Engineer: The target is a DUF1573 domain-containing protein from Thermonema, with this sequence: MRILLLAIGGLWGLLFHAKAQGRLVFSDSTYQLPHPLKKGQTAEVLLQCTNTGDAPVVIWQVQSSCYCVVSKKPTQAIAPGDSAYIQVSIQSEGLPTGPFRRHLLVISDAFPPEQLLCIEGVVEEKQ

The starting binder is a nanobody: DVQLQASGGGSVQAGGSLRLSCVASQNIGIFLSMGWYRQVPGSQRERVALIGLNGKAYAGSVEGRFTISRDNAKNSIYLQMNNLKPEDSAVYYCRAITFRYYWGQGTQVTVSS

Structure prediction before any mutation:
Amino acid sequence: MRILLLAIGGLWGLLFHAKAQGRLVFSDSTYQLPHPLKKGQTAEVLLQCTNTGDAPVVIWQVQSSCYCVVSKKPTQAIAPGDSAYIQVSIQSEGLPTGPFRRHLLVISDAFPPEQLLCIEGVVEEKQ
Amino acid sequence: DVQLQASGGGSVQAGGSLRLSCVASQNIGIFLSMGWYRQVPGSQRERVALIGLNGKAYAGSVEGRFTISRDNAKNSIYLQMNNLKPEDSAVYYCRAITFRYYWGQGTQVTVSS
């Protein structure tokens, strides 16, 4: 059990009580696309996360660094011990040819509340 | 460095409206997320509203009453707060996130019954 202690006045009598808290752990903080994308193709990626805490977690928002990376988050709370997926579509038309790196920001009521993820890959020109 | 300047707080009666503004020192297009958080004494800051390239999100307690918006030309985000309730009283903070986290100084909102 993990204890998060906030030093706020009047909390001394509560220092030893566990507080329910969600925690999201992602399978990878950086996901490498397994195959190059040719211009005009879209890759679909499932990013797995697990709630390793003891309170439910709601994902508020997943934001990307460009319109070319679009995500769909779980709408239901993730119960303690459960896993869920963030579905990510990567649209090669919005990416430069060659290696690319793009970020996703996952915002939730877990601790930590903001988690930065990375997706990497390679885009090839059409023949 | 990014600087965030929040303004627009004040006192209103319940049912009233306020509009908060947050001006960034840089082009807001570089942020993954911008938004508003609020805090009452003795509580943690809570998320109120967020905006980014992929859309907006609101706390359930304010959905339908608050609207976040963005004006890239003015490097600003706004929070239109309608039908204010006493429980909306708090210090409201602007926040921006890229690969680093930025906070503005707060602006006080007080709603009297």

How does it sit?

Analyst: The structures and binding effects here are all computed predictions, not measurements. Numbering runs sequentially along each chain, without an antibody scheme.

The nanobody covers a face made mostly of strands. In CDR2, L53, N54 and G55 form backbone hydrogen bonds to target Q63, while L50, A57 and A59 join framework R47 around target W60. CDR1's L32 rests on target S64, S65 and L105. Target E114 takes a salt bridge from CDR3's R95 and hydrogen bonds from binder Y37 and Y101.

Engineer: What is your verdict on the first trial, N54G: a help, a hindrance, or neither?

Analyst: A predicted hindrance. Binder N54 hydrogen-bonds to target Q63 and S64, whereas the glycine variant cannot be placed reliably. Removing the side chain may leave the loop too flexible.

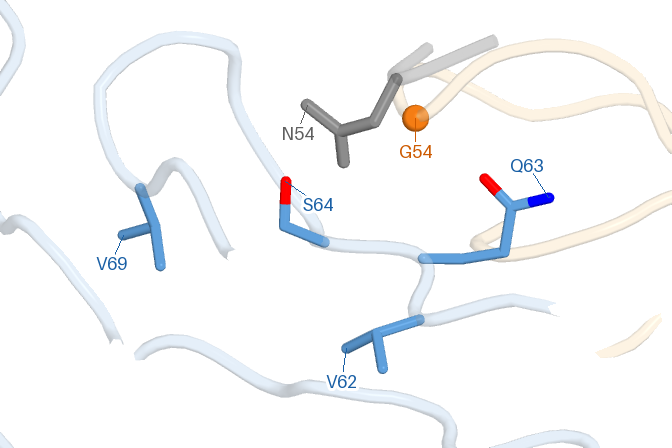
N54G near target Q63 and S64, with the old side chain gray, the new residue orange and target residues blue. Dashes in these pictures mark polar contacts in a single prediction; only those that persist from model to model count as bonds in the text.

Engineer: Should I expect L53I to boost binding?

Analyst: No, expect little change. Isoleucine keeps leucine's packing against target C66 and Y67 and adds S64, but loses the backbone hydrogen bond to Q63. These changes may roughly cancel.

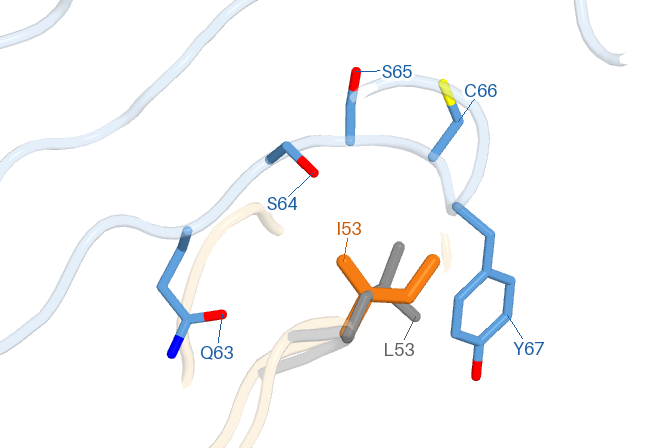
L53I beside target Q63 through Y67.

Engineer: Is binding gained or reduced with G52N?

Analyst: Reduced, in the prediction. Binder G52 only grazes target Q61 and Q63, and the variant has no dependable pose. Asparagine's shape may suit this spot poorly.

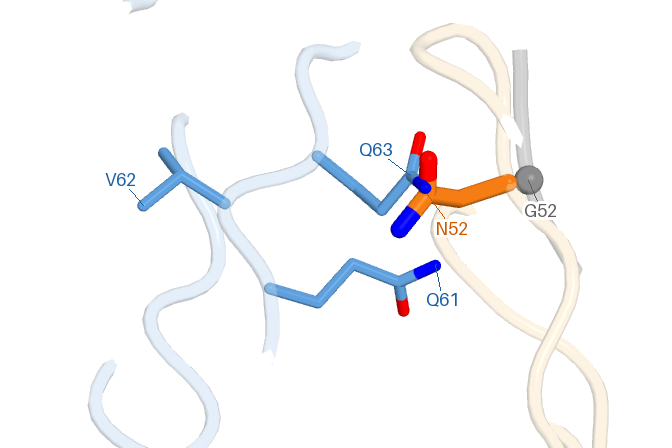
G52N laid onto the earlier pose, near target Q61 and Q63.

Engineer: Do L50P and G52E together help or hinder?

Analyst: They are predicted to hinder. Binder L50 lies against target W60, Q61 and I107, with G52 nearby; the new contacts are uncertain. Proline could distort the strand, or glutamate could bury a charge.

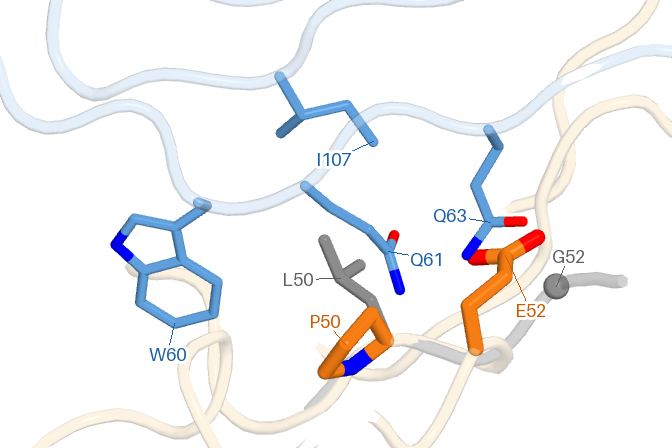
L50P and G52E laid onto the earlier pose, near target W60, Q61, Q63 and I107.

Engineer: Should I expect a boost from L50N with T98V?

Analyst: No, expect a decline. No convincing arrangement emerges. Binder T98 only brushes target L116, so putting a polar group in leucine's place beside target W60 and I107 is a plausible cause, though not an isolated one.

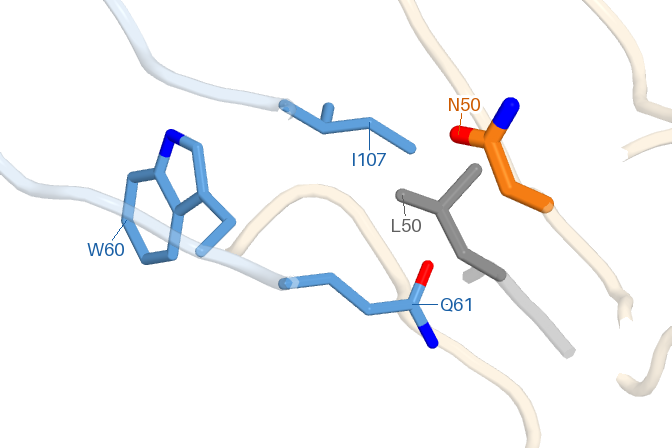
L50N beside target W60, Q61 and I107.

Engineer: Is binding gained or reduced with A59L?

Analyst: Neither; it's predicted to be about unchanged. Both side chains touch target W60. Binder F99 gains packing against target H103 and L116, without evident benefit.

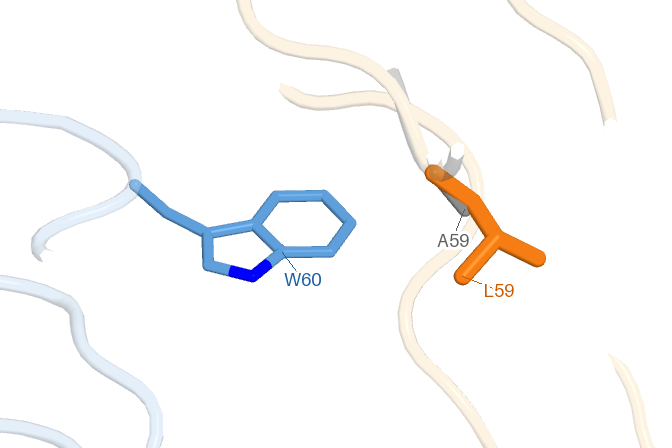
A59L next to target W60.

Engineer: What is your verdict on L53Q with I97K?

Analyst: A hindrance, as modelled. Binder L53 meets target C66 and Y67, and binder I97 meets target L105 and E114. The variant's placement is unresolved, but either polar replacement could spoil that packing.

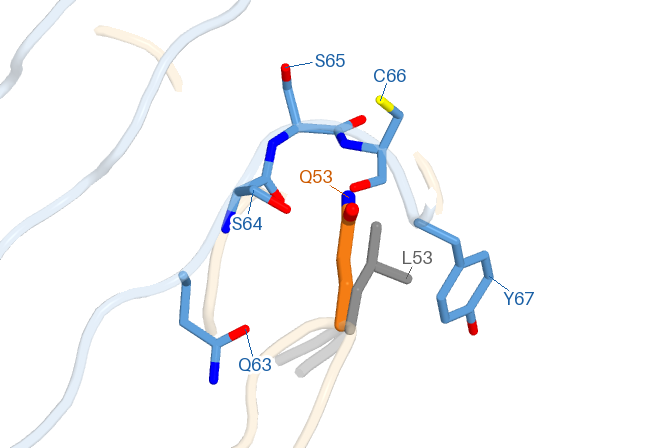
L53Q laid onto the earlier pose, beside target Q63 through Y67.

Engineer: Should Y58G with A59M boost binding?

Analyst: No, expect it to fall. Binder A59 rests on target W60, which Y58 hardly reaches, and the variant finds no reliable fit. Losing tyrosine might loosen the nanobody's own structure, though methionine could also contribute.

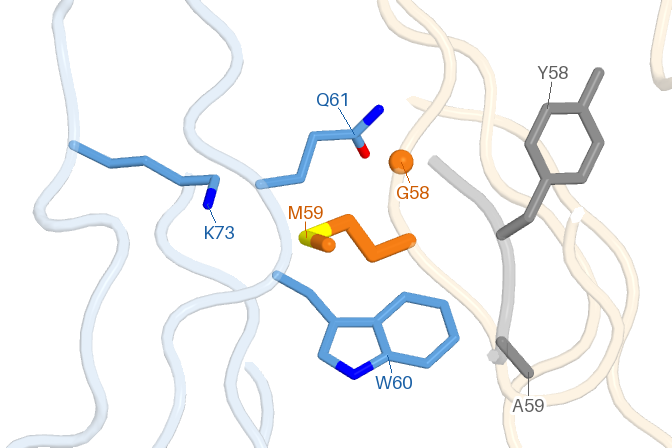
Y58G and A59M laid onto the earlier pose, with target W60, Q61 and K73.

Engineer: Is binding gained or reduced with L50F?

Analyst: Neither, by prediction. Phenylalanine keeps contact with target W60 and I107 but gives up Q61, which gains a hydrogen bond from binder K56's backbone. Binder R47 shifts from target I107 to D109 and P113. Another hydrophobic side chain seems acceptable here.

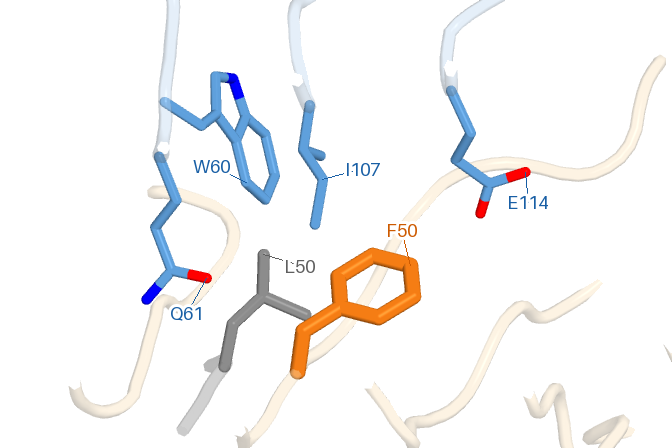
L50F among target W60, Q61, I107 and E114.

Engineer: Are L53R and I97F together a help, a hindrance, or neither?

Analyst: An expected hindrance. The original side chains pack against target Y67 and L105, respectively, and their replacements cannot be located with confidence. Arginine's charge or either residue's bulk may be responsible.

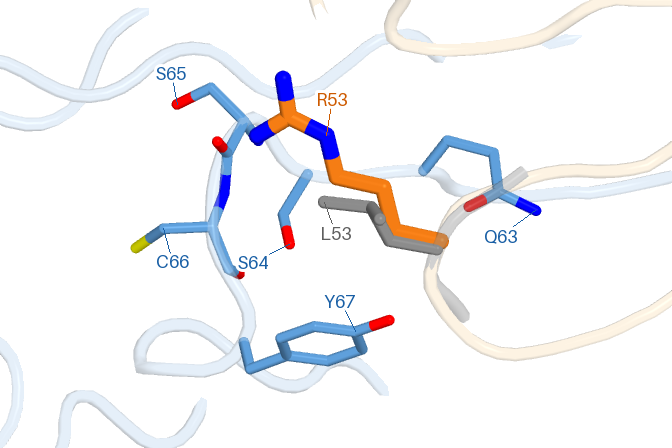
L53R laid onto the earlier pose, beside target Q63 through Y67.

Engineer: Should I expect N54T to boost binding?

Analyst: No, expect much the same. Threonine trades asparagine's hydrogen bonds to target Q63 and S64 for packing against Y67. Binder L53 and G55 also lose their bonds to target Q63, while binder S33 gains one. The starting design remains the running best.

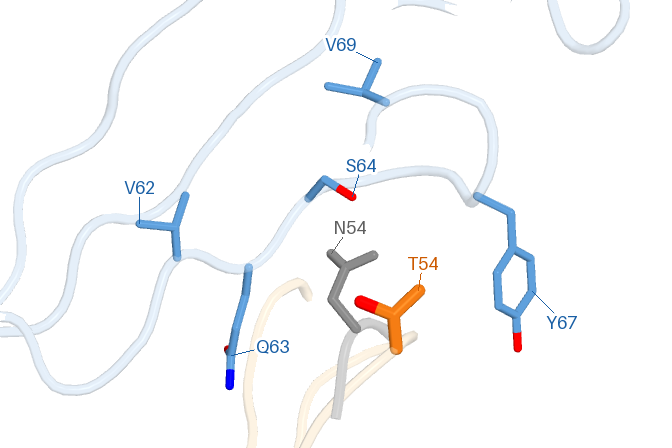
N54T near target Q63, S64 and Y67.

Engineer: Is binding gained or reduced with A57L and F99S?

Analyst: Gained, in the prediction, and both carry forward into the running best. Binder L57 reaches target I107 as well as W60, while binder R47 and L50 let go of W60. Binder S99 touches target H103, where phenylalanine only skimmed L116, and binder R47 gains a salt bridge to target E114. Leucine may cover the hydrophobic patch better, but neither replacement can take sole credit.

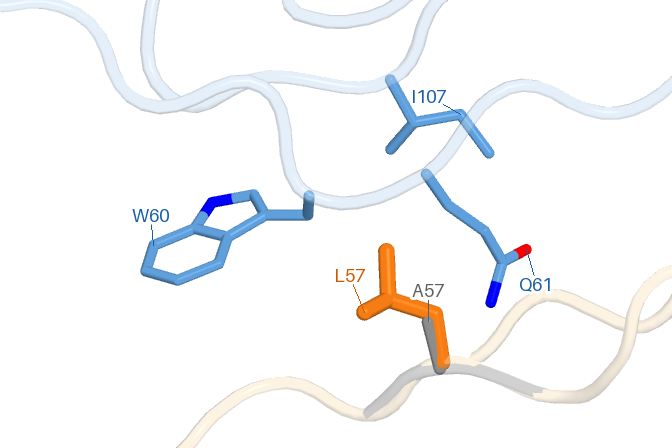
A57L near target W60 and I107, with the old binder laid onto the new pose.

Engineer: What is your verdict on L57Y?

Analyst: A predicted hindrance. Tyrosine still contacts target W60 and I107, but binder S99 leaves target H103, and binder Y101 loses its hydrogen bond to target L116. The larger ring may shift the nanobody at CDR3's expense.

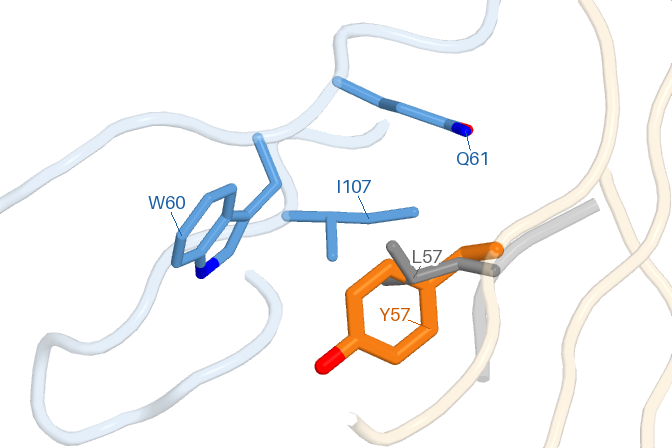
L57Y beside target W60, Q61 and I107.

Engineer: Should I expect a boost from L53D?

Analyst: No, expect a large decline. Leucine's packing against target C66 and Y67 gives way to an uncertain pose. Aspartate probably pays heavily for shedding water beside these largely nonpolar side chains.

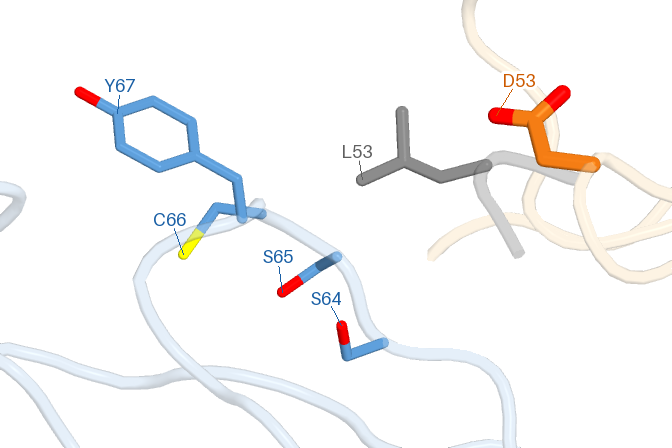
L53D beside target S64 through Y67.

Engineer: Is binding gained or reduced with N54T, now alongside L57 and S99?

Analyst: A gain is predicted, and T54 joins the running best. It keeps asparagine's hydrogen bond to the backbone of target S64 and packs against Y67 instead of Q63. In the earlier, neutral trial it lost that bond, which may explain why the same replacement fares differently here.

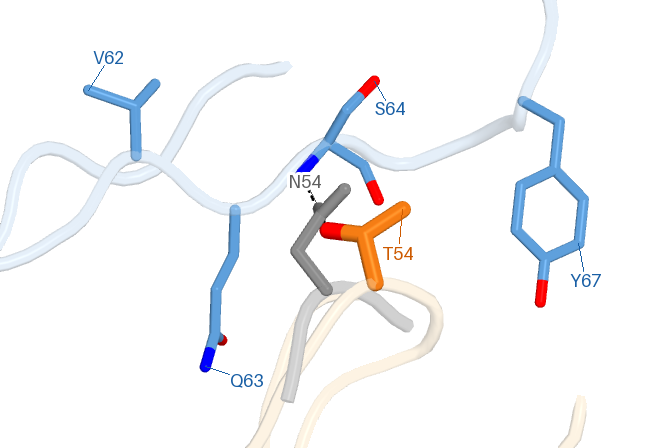
N54T with target V62, Q63, S64 and Y67.

Engineer: Does S99K help, hinder, or neither?

Analyst: It hinders, as modelled. Lysine touches target H103 just as serine does, but binder Y101 loses both its packing and its hydrogen bond with target L116. The long, charged side chain may disturb the loop.

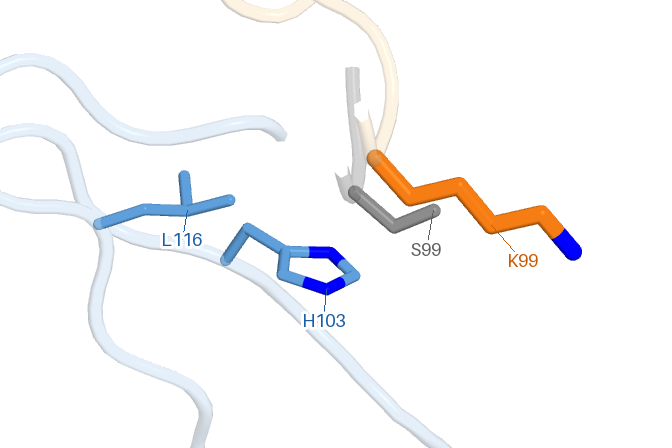
S99K near target H103 and L116.

Engineer: Should S33K with R95K boost binding?

Analyst: No, expect a steep decline. Binder S33 hydrogen-bonds to target Q63, and binder R95 pairs with target E114; the variant has no trustworthy placement. Lysine might crowd position 33 or fail to reproduce arginine's geometry at 95, and this trial cannot separate the two.

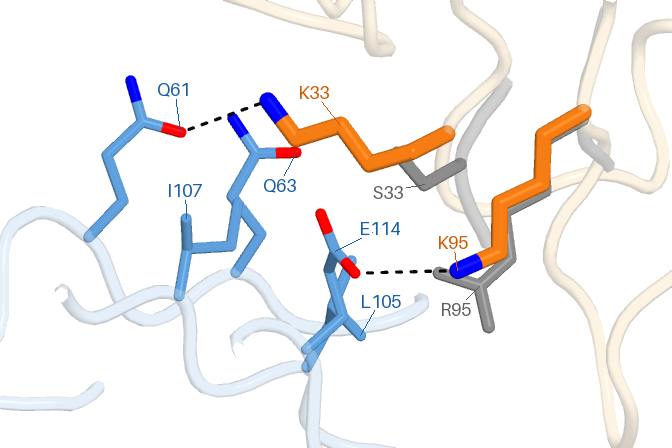
S33K and R95K near target Q63, L105 and E114.

Engineer: Is binding gained or reduced with G52T?

Analyst: Gained, by prediction, making a new running best. Where glycine scarcely meets target Q63, threonine packs against Q63 and I107 and hydrogen-bonds to Q61. Binder S33 switches from target Q63 to E114, and binder Q44 bonds to target Q21. Threonine's compact branch, bearing a hydroxyl and a methyl, apparently suits this mixed surface better than asparagine's amide.

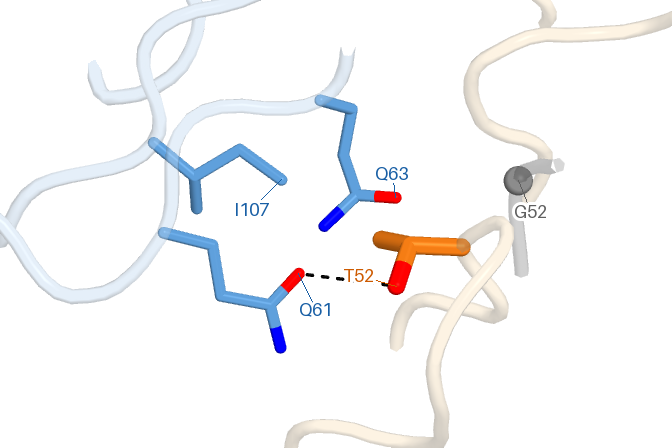
G52T among target Q61, Q63 and I107.

Engineer: What is your verdict on L53I with I97L?

Analyst: A major predicted hindrance. Binder L53 bonds through its backbone to target Q63, and binder I97 sits against target L105, E114 and L116; the variant's contacts are unclear. Since L53I alone is neutral in the starting design, I97L is the likelier cause, but the background has changed.

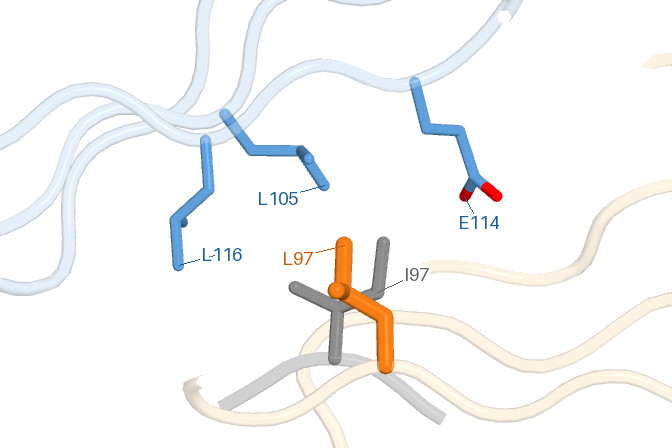
I97L near target L105, E114 and L116.

Engineer: Which design comes out best overall?

Analyst: The one carrying G52T, N54T, A57L and F99S. It has a confidently modelled interface and is predicted to bind far better than the start. Its sequence is: DVQLQASGGGSVQAGGSLRLSCVASQNIGIFLSMGWYRQVPGSQRERVALITLTGKLYAGSVEGRFTISRDNAKNSIYLQMNNLKPEDSAVYYCRAITSRYYWGQGTQVTVSS

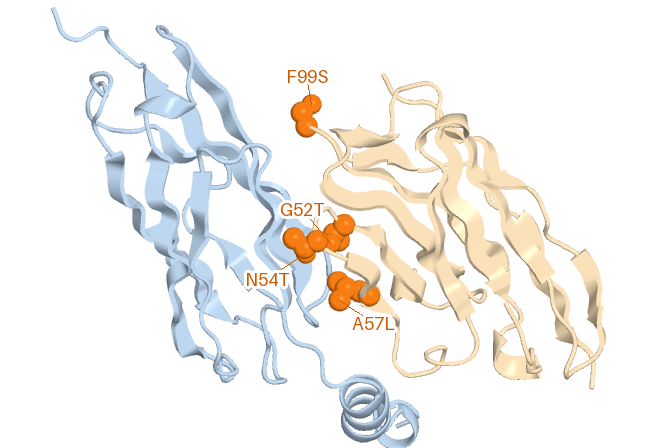
The whole final complex, with the target pale blue, the binder pale orange and side chains that differ from the start as orange spheres.

Engineer: So what does this target want from a binder?

Analyst: The predictions favor compact hydrogen-bonding side chains in CDR2. In the final complex, binder T52 bonds to target Q61, while T54 and the backbone of L53 bond to target Q63. Position 53 seems to prefer a hydrophobic side chain. Leucine at 57 covers target W60 and does better than tyrosine, and serine at 99 meets target H103 and does better than lysine.

The favored design also surrounds target E114 with a salt bridge from binder R95, hydrogen bonds from S33 and Y37, and packing from L50. Binder L32 and I97 cover target L105, and binder Y101 holds target L116. The framework contributes Q44 against target Q21 and F111, and R47 against target W60, S108 and P113.

The predictions argue against aspartate at binder position 53 most clearly among single replacements, and also against asparagine at 52 and glycine at 54. Proline or asparagine at 50, glycine at 58, lysine at 33 or 95, and changes to I97 deserve caution, though that evidence comes only from paired replacements.